# Side-chain replacements in a minibinder against a PilZ domain-containing protein

The starting design is a 76-residue minibinder that lays two helices against the strands and loops of a PilZ domain-containing protein from Aneurinibacillus. Every structure and effect described here is predicted, and none is measured.

Target sequence: MEEQNRRQFFRLPLPHPLSSDVTIIRIKENAIETGKAQVLIEDISPGGLRFVSDVRLPATPQVILEFETEIMNKTLQLPGYIVRKILRDQQGIYEYGVKFTLDEGTYTELIPLLQLLAIRLRRTPIVGGCRFATNEELEKFNPNSKSS

Starting design: SLEEYLKYSQFLIDFFDVNLPEVYAEGRAEGLTPDEAYEYAFEYTVKAHSLFLSKKEMKIGKKGLKKHVKELKKQQ

Here is the predicted structure of the unmutated complex.
């Protein structure tokens, strides 16, 4: 708790984005289960992530999202809320900053996975055991094709 | 079914209500009338959920959301 207040999390840029499924799992006090939307994660830290999507979503702690992806052979469920949104110059694609709401166990599990991923990324932009975006997924968020 | 109606309506209504202060103010700042700003917030809610609900689920939930918005407009 105090550690998070005093130290910056390392931020891991992802030269090749991770693919993630995202769901809305809670609005206000009501838990719900919805269908999944696919998004691209462009950086990640123990405290949050940055993702892009063509859907306009609100920046509020009252709407909790859950990101499902795979990092270093572990499937992770990462709840959080949007704290920042930016509309990119290429109409219709939003960049979102997310703050995680992880329990201590998930947080403790995530740190060593990201550290190992960081080491592996020094040698290759595509690391085994991770859900990196496919070419089809990358094309889905191509800003020029969305405008046509 | 009545169960699906209540479920998907409440989901959309909750999302709409949470975002209404920001989205309504945005619409008003762009020159929309109060009624138009409510409709803008309605459309925002529908678009935000286009990826999370099936077409069938959305059709069901929109009925409840439309009723909710109509009631809010009456209270103006």
């Amino acid at each position: 708790m105090e550690e998070q207040n005093r130290r910056q999390f390392f931020r891991l840029p992802l030269p090749h984005p991770l693919s993630s499924d995202v769901t809305i799992i809670r609005i206000k006090e009501n838990a719900i289960e919805t269908g999944k939307a696919q998004v691209l994660i462009e950086d990640i830290s123990p405290g949050g992530l940055r993702f892009v999507s063509d859907v306009r979503l609100p920046a509020t702690p009252q709407v909790i999202l859950e990101f499902e992806t795979e990092i270093m052979n572990k499937t992770l469920q990462l709840p959080g809320y949007i704290v920042r949104k930016i509309l990119r110059d290429q109409q219709g694609i939003y960049e979102y900053g997310v703050k995680f709401t992880l329990d201590e166990g998930t947080y403790t599990e995530l740190i060593p996975l990201l550290q190992l991923l960081a080491i592996r990324l020094r040698r290759t932009p595509i690391v085994g055991g991770c859900r990196f975006a496919t070419n089809e997924e990358l094309e889905k968020f191509n800003p020029n094709s969305k405008s046509s | 079914s009545l169960e699906e109606y209540l479920k998907y309506s409440q989901f959309l209504i909750d999302f709409f209500d949470v975002n209404l202060p920001e989205v309504y103010a945005e619409g008003r700042a762009e020159g929309l009338t109060p009624d138009e700003a409510y409709e803008y917030a309605f459309e925002y809610t529908v678009k935000a959920h286009s990826l999370f609900l099936s077409k069938k689920e959305m059709k069901i939930g929109k009925k409840g959301l439309k009723k909710h918005v109509k009631e809010l407009k009456k209270q103006q």

On the binder's first helix, Phe11 and Phe15 share target Ile27, while Asp14 hydrogen-bonds to target Asn30. On the second, Phe52 nestles among several target residues, including Ile24 and Leu57. The helices converge on target Arg56, which forms a salt bridge with binder Glu26, hydrogen-bonds to binder Tyr40 and lies against binder Tyr44. Each step alters the best design so far, the incumbent, and is judged against it.

## Step 1: p.Phe15Gln

Versus the starting design, the p.Phe15Gln variant is probably the weaker binder in the prediction. Binder Phe15 rests on target Ile27, Pro58 and Val63, whereas the glutamine variant cannot be placed reliably. A polar amide plausibly covers this nonpolar patch less well, at least in this background. Phe15 stays.

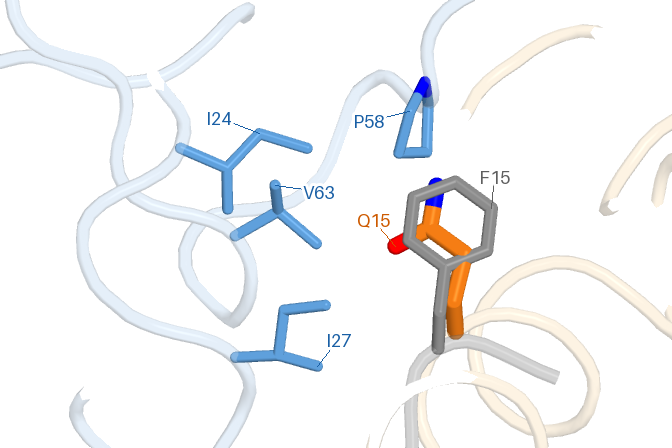
The p.Phe15Gln replacement, with the old side chain in gray, the new in orange, and target Ile24, Ile27, Pro58 and Val63 in blue. Only one of the repeated predictions is pictured each time, with dashes for its possible hydrogen bonds; a bond that most other predictions lack is treated as absent in the text.

## Step 2: p.Asp14Ser

The predicted interaction between the target and the p.Asp14Ser variant is essentially unaffected. Serine preserves the contact with target Ile27 but gives up the hydrogen bond to target Asn30, suggesting that this bond contributes little. The incumbent keeps Asp14.

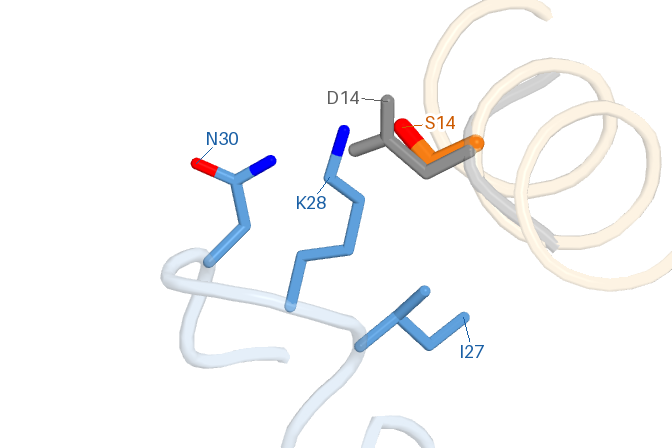
The p.Asp14Ser replacement beside target Ile27, Lys28 and Asn30.

## Step 3: p.Phe52Asn

The p.Phe52Asn variant's computed affinity probably sinks below the incumbent's. Binder Phe52 contacts target Thr23, Ile24, Thr34, Ala37 and Leu57, and its backbone hydrogen-bonds to that of target Gly35. With asparagine, no dependable arrangement emerges, presumably because a small polar group cannot fill the space of the ring. The replacement is dropped.

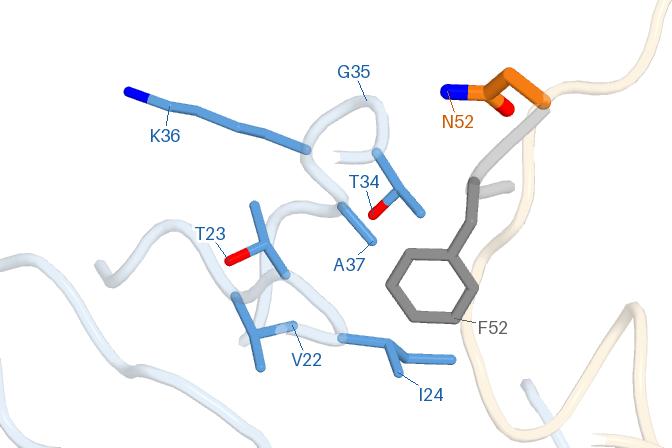
The p.Phe52Asn variant laid onto the earlier design's pose, with target Thr23, Ile24, Thr34, Gly35 and Ala37.

## Step 4: p.Phe52Ile

Applied to this design, p.Phe52Ile is predicted to yield a looser binder. The docking is again uncertain, although isoleucine is nonpolar. Together with the asparagine result, this implies that the site needs the size or flat shape of phenylalanine as well as its hydrophobicity. Phe52 is retained.

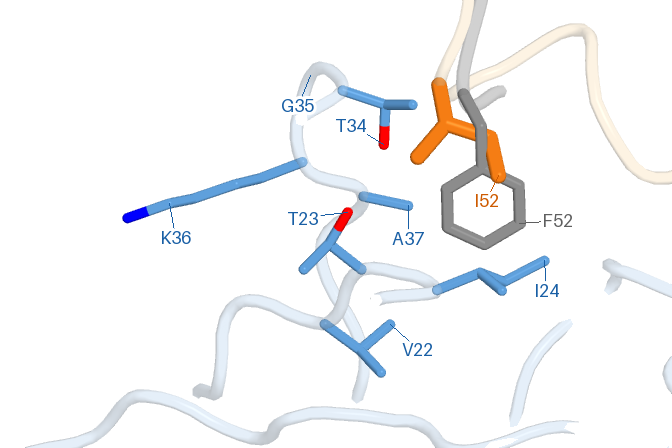
The p.Phe52Ile replacement among target Thr23, Ile24, Thr34, Gly35 and Ala37.

## Step 5: p.Glu22Tyr

Against the incumbent, the p.Glu22Tyr variant is expected to be the weaker binder. Glu22, on the binder's first helix, only grazes target Lys85, and the variant has no trustworthy placement. So light a contact hardly explains the result, though losing a negative charge near the lysine may matter. Glutamate remains.

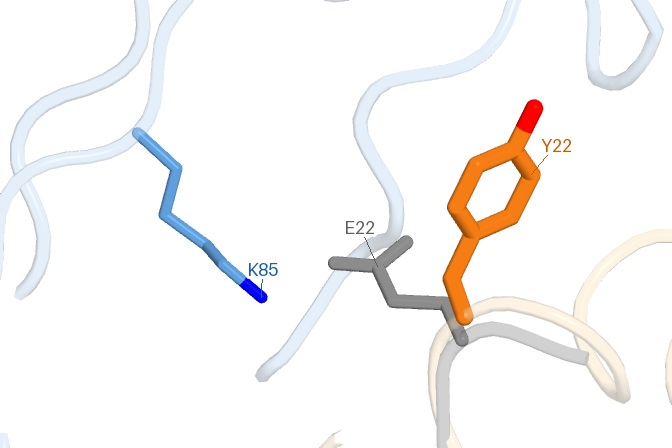
The p.Glu22Tyr replacement near target Lys85.

## Step 6: p.Phe11Ile

The modelled interaction with the target benefits greatly from p.Phe11Ile. Binder Phe11 touches target Ile27, Ile32 and Thr34, while isoleucine keeps only Ile32, so the contacts alone do not account for the gain. A compact, branched side chain may let the first helix settle more comfortably against this target loop. The variant becomes the incumbent.

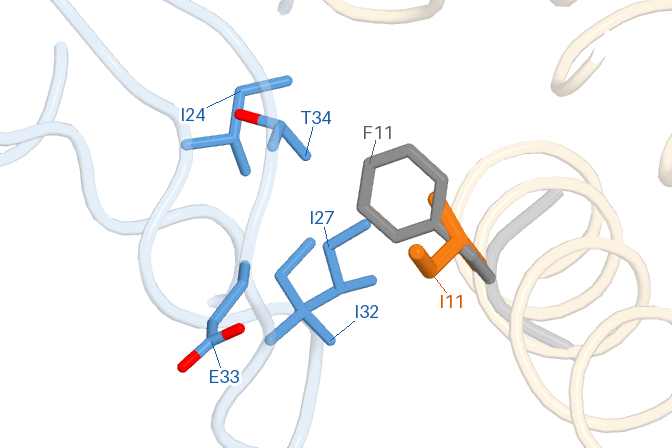
The p.Phe11Ile replacement with target Ile27, Ile32 and Thr34.

## Step 7: p.Leu51His

The p.Leu51His variant's predicted affinity probably stays level with the incumbent's. From the binder's second helix, histidine meets target Ala37 and Val55 just as leucine does, which suggests that this spot tolerates some polarity. The replacement is not carried forward.

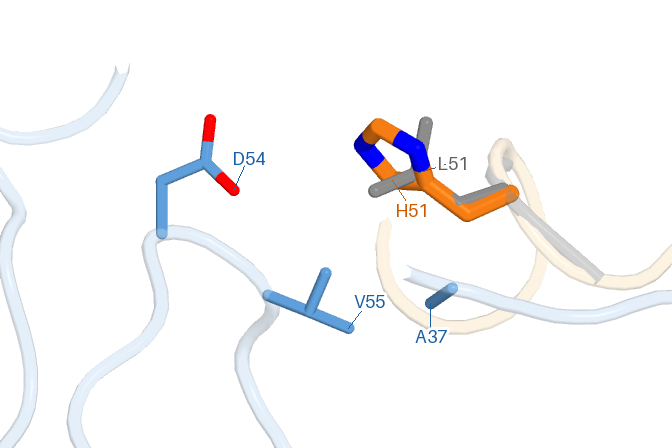
The p.Leu51His replacement beside target Ala37, Asp54 and Val55.

## Step 8: p.Glu26Lys

Introducing p.Glu26Lys is predicted to yield a far looser binder. The salt bridge from binder Glu26 to target Arg56 disappears, and lysine finds no stable partner. Binder Tyr40 also loses its hydrogen bond to that arginine, and a new contact between binder Ala48 and the arginine does not compensate. The charge reversal likely turns attraction into repulsion, and it is discarded.

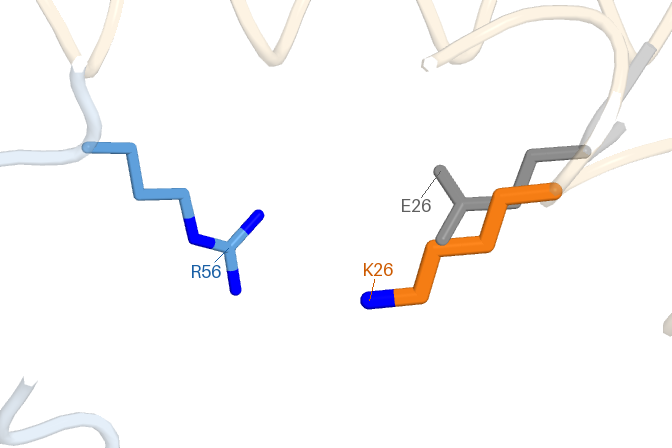
The p.Glu26Lys replacement near target Arg56.

## Step 9: p.Glu26Tyr

Compared with the incumbent, the p.Glu26Tyr variant is probably the weaker binder as modelled. Tyrosine forfeits the bridge to target Arg56 without making a lasting contact of its own. A salt bridge that the incumbent now forms between binder Glu22 and target Lys85 is lost too. Since a neutral residue also does harm, though less than a positive one, the negative charge itself appears valuable. Glu26 stays.

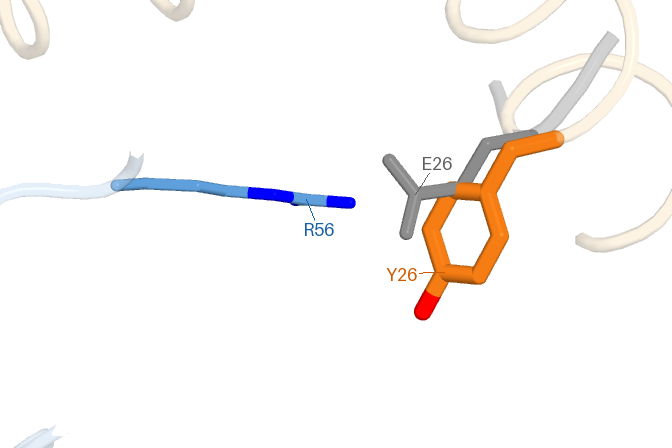
The p.Glu26Tyr replacement near target Arg56.

## Step 10: p.Tyr44Glu

The computed interaction between the target and the p.Tyr44Glu variant benefits. Where tyrosine on the binder's second helix simply leans on target Arg56, glutamate forms a salt bridge, and binder Glu22 now pairs with the same arginine. Binder Phe15 gains a contact with target Leu57, and binder Val18 takes over from Asn19 against target Pro58. Better charge complementarity is the likely cause, perhaps helped by these shifts. Glu44 joins Ile11 in the incumbent.

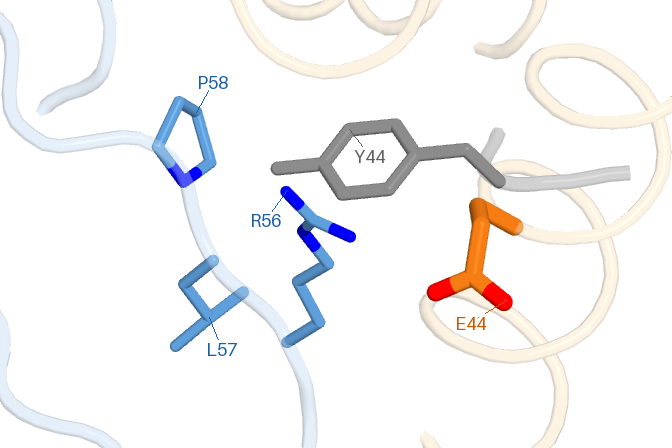
The p.Tyr44Glu replacement with target Arg56, Leu57 and Pro58.

## Step 11: p.Leu51Ala

The p.Leu51Ala variant's modelled affinity probably rises above the incumbent's. Leucine presses on target Ala37 and Val55, whereas alanine merely brushes these and target Lys36. Reduced contact offers no obvious explanation, although alanine's strong helical preference may help. Ala51 is carried forward.

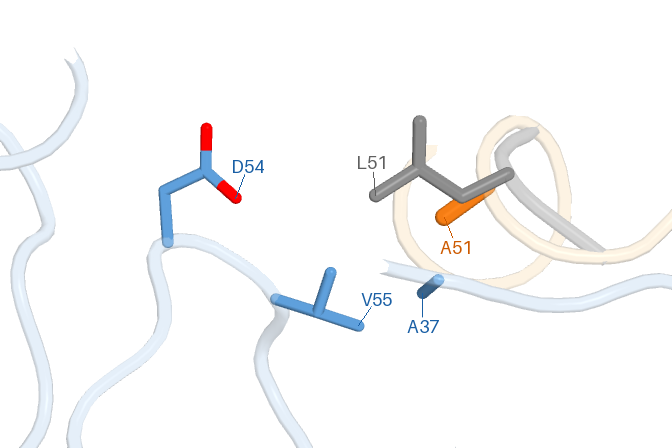
The p.Leu51Ala replacement beside target Ala37, Asp54 and Val55.

## Step 12: p.Ala51His

Applied to the new incumbent, p.Ala51His yields a binder of roughly equivalent predicted strength. Histidine exchanges alanine's glancing contacts for a firmer one with target Val55. It has now matched both leucine and alanine, in different backgrounds, so a simple rule that smaller is better does not hold. Ala51 remains.

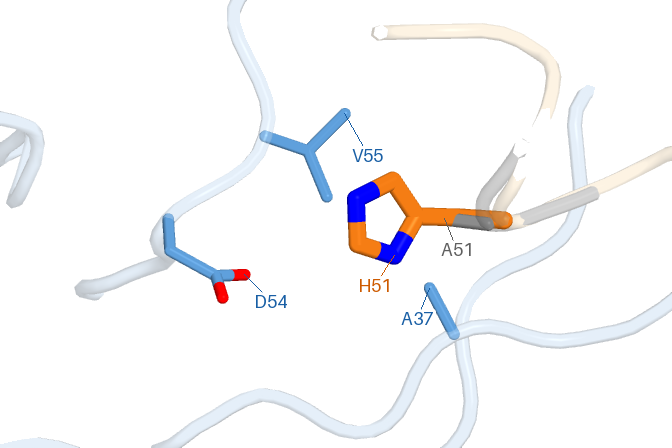
The p.Ala51His replacement with target Ala37, Asp54 and Val55.

## Step 13: p.Phe15Met

Versus the incumbent, the p.Phe15Met variant is expected to bind about equally well. Binder Phe15 now lies on target Ile27, Leu57 and Pro58. Methionine keeps Ile27 and Pro58 and trades Leu57 for target Val63, which binder Val18 also reaches. A flexible nonpolar chain seems an adequate substitute for the ring, but the incumbent is unchanged.

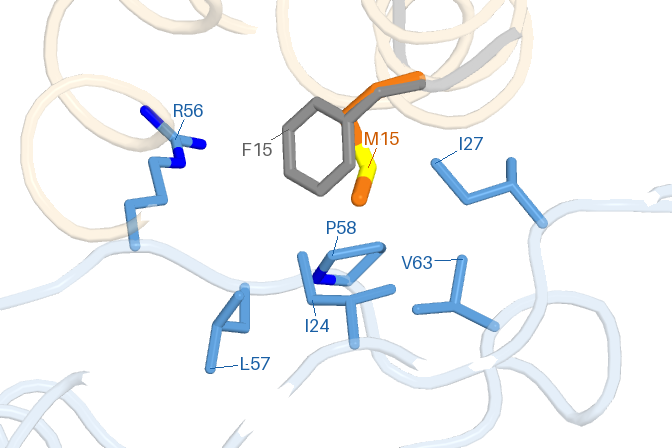
The p.Phe15Met replacement among target Ile27, Leu57, Pro58 and Val63.

## Step 14: p.Phe15Gln

In the present background, p.Phe15Gln leaves the predicted interaction largely unaffected. Glutamine retains only target Ile27, while binder Ala51 gains a contact with target Val55 and binder Tyr40 loses its hydrogen bond to target Arg56. The same replacement is harmful in step 1, so the intervening changes may have made the interface less dependent on this position. Phe15 is kept.

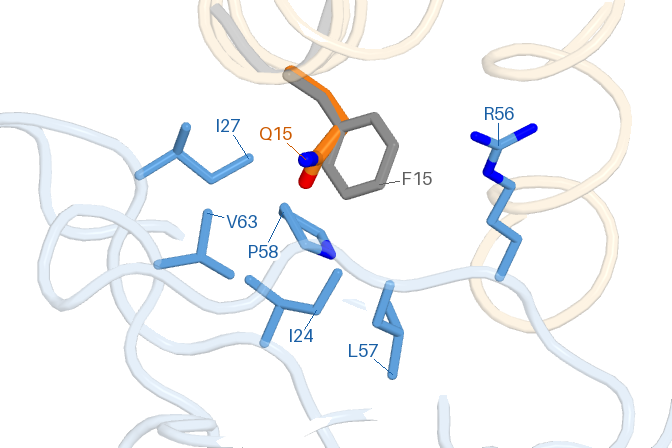
The p.Phe15Gln replacement among target Ile27, Leu57, Pro58 and Val63.

## Step 15: p.His49Met

The p.His49Met variant's computed affinity probably climbs above the incumbent's. Both side chains reach from the binder's second helix to target Ile24, but methionine plausibly makes a better partner for this nonpolar strand residue. In addition, binder Ala51 settles on target Val55, and Leu53, in the adjoining binder loop, meets target Thr34. Met49 enters the incumbent.

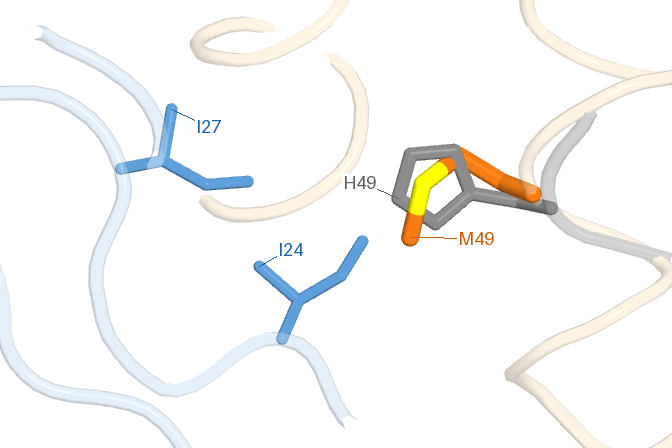
The p.His49Met replacement beside target Ile24 and Ile27.

## Step 16: p.Ala51His

With Met49 in place, p.Ala51His is predicted to yield a binder on a par with the incumbent. Histidine contacts target Val55 as alanine does, while binder Phe52 loses target Val22 and binder Leu53 loses target Thr34. The extra bulk again brings no evident advantage, and Ala51 stays.

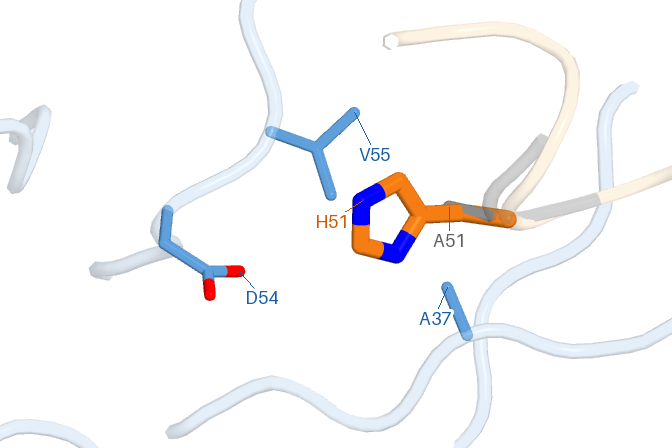
The p.Ala51His replacement near target Ala37, Asp54 and Val55.

## The combined design: p.Phe11Ile/p.Tyr44Glu/p.His49Met/p.Leu51Ala

The best design overall is the one formed in step 15. It is predicted to bind far better than the start, and its interface is modelled with confidence.

Final design: SLEEYLKYSQILIDFFDVNLPEVYAEGRAEGLTPDEAYEYAFEETVKAMSAFLSKKEMKIGKKGLKKHVKELKKQQ

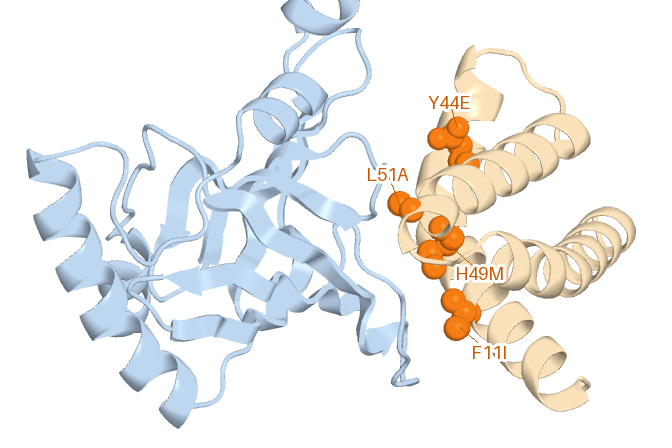
The whole final complex, with the target in pale blue, the binder in pale orange and the side chains that differ from the start as orange spheres.

## What the target asks of a binder

The predictions favor acidic side chains around target Arg56. Binder Glu22, Glu26 and Glu44 all form salt bridges with it, Tyr40 adds a hydrogen bond, and Glu22 also reaches target Lys85. Tyrosine fares worse than glutamate at all three acidic positions, and lysine at position 26 is especially costly.

They also favor a nonpolar face matched in shape to the target. Binder position 52 is best left as phenylalanine, with asparagine and isoleucine both to be avoided. Position 11 prefers isoleucine to phenylalanine beside target Ile32, and position 49 prefers methionine to histidine against target Ile24.

Other binder positions allow more latitude. Position 15 accepts phenylalanine or methionine, and tolerates glutamine only in the improved background. Position 14 takes aspartate or serine, and position 51 does well with alanine or histidine. Added contact is not a goal in itself, since the preferred residues at positions 11 and 51 touch less of the target than those they replace.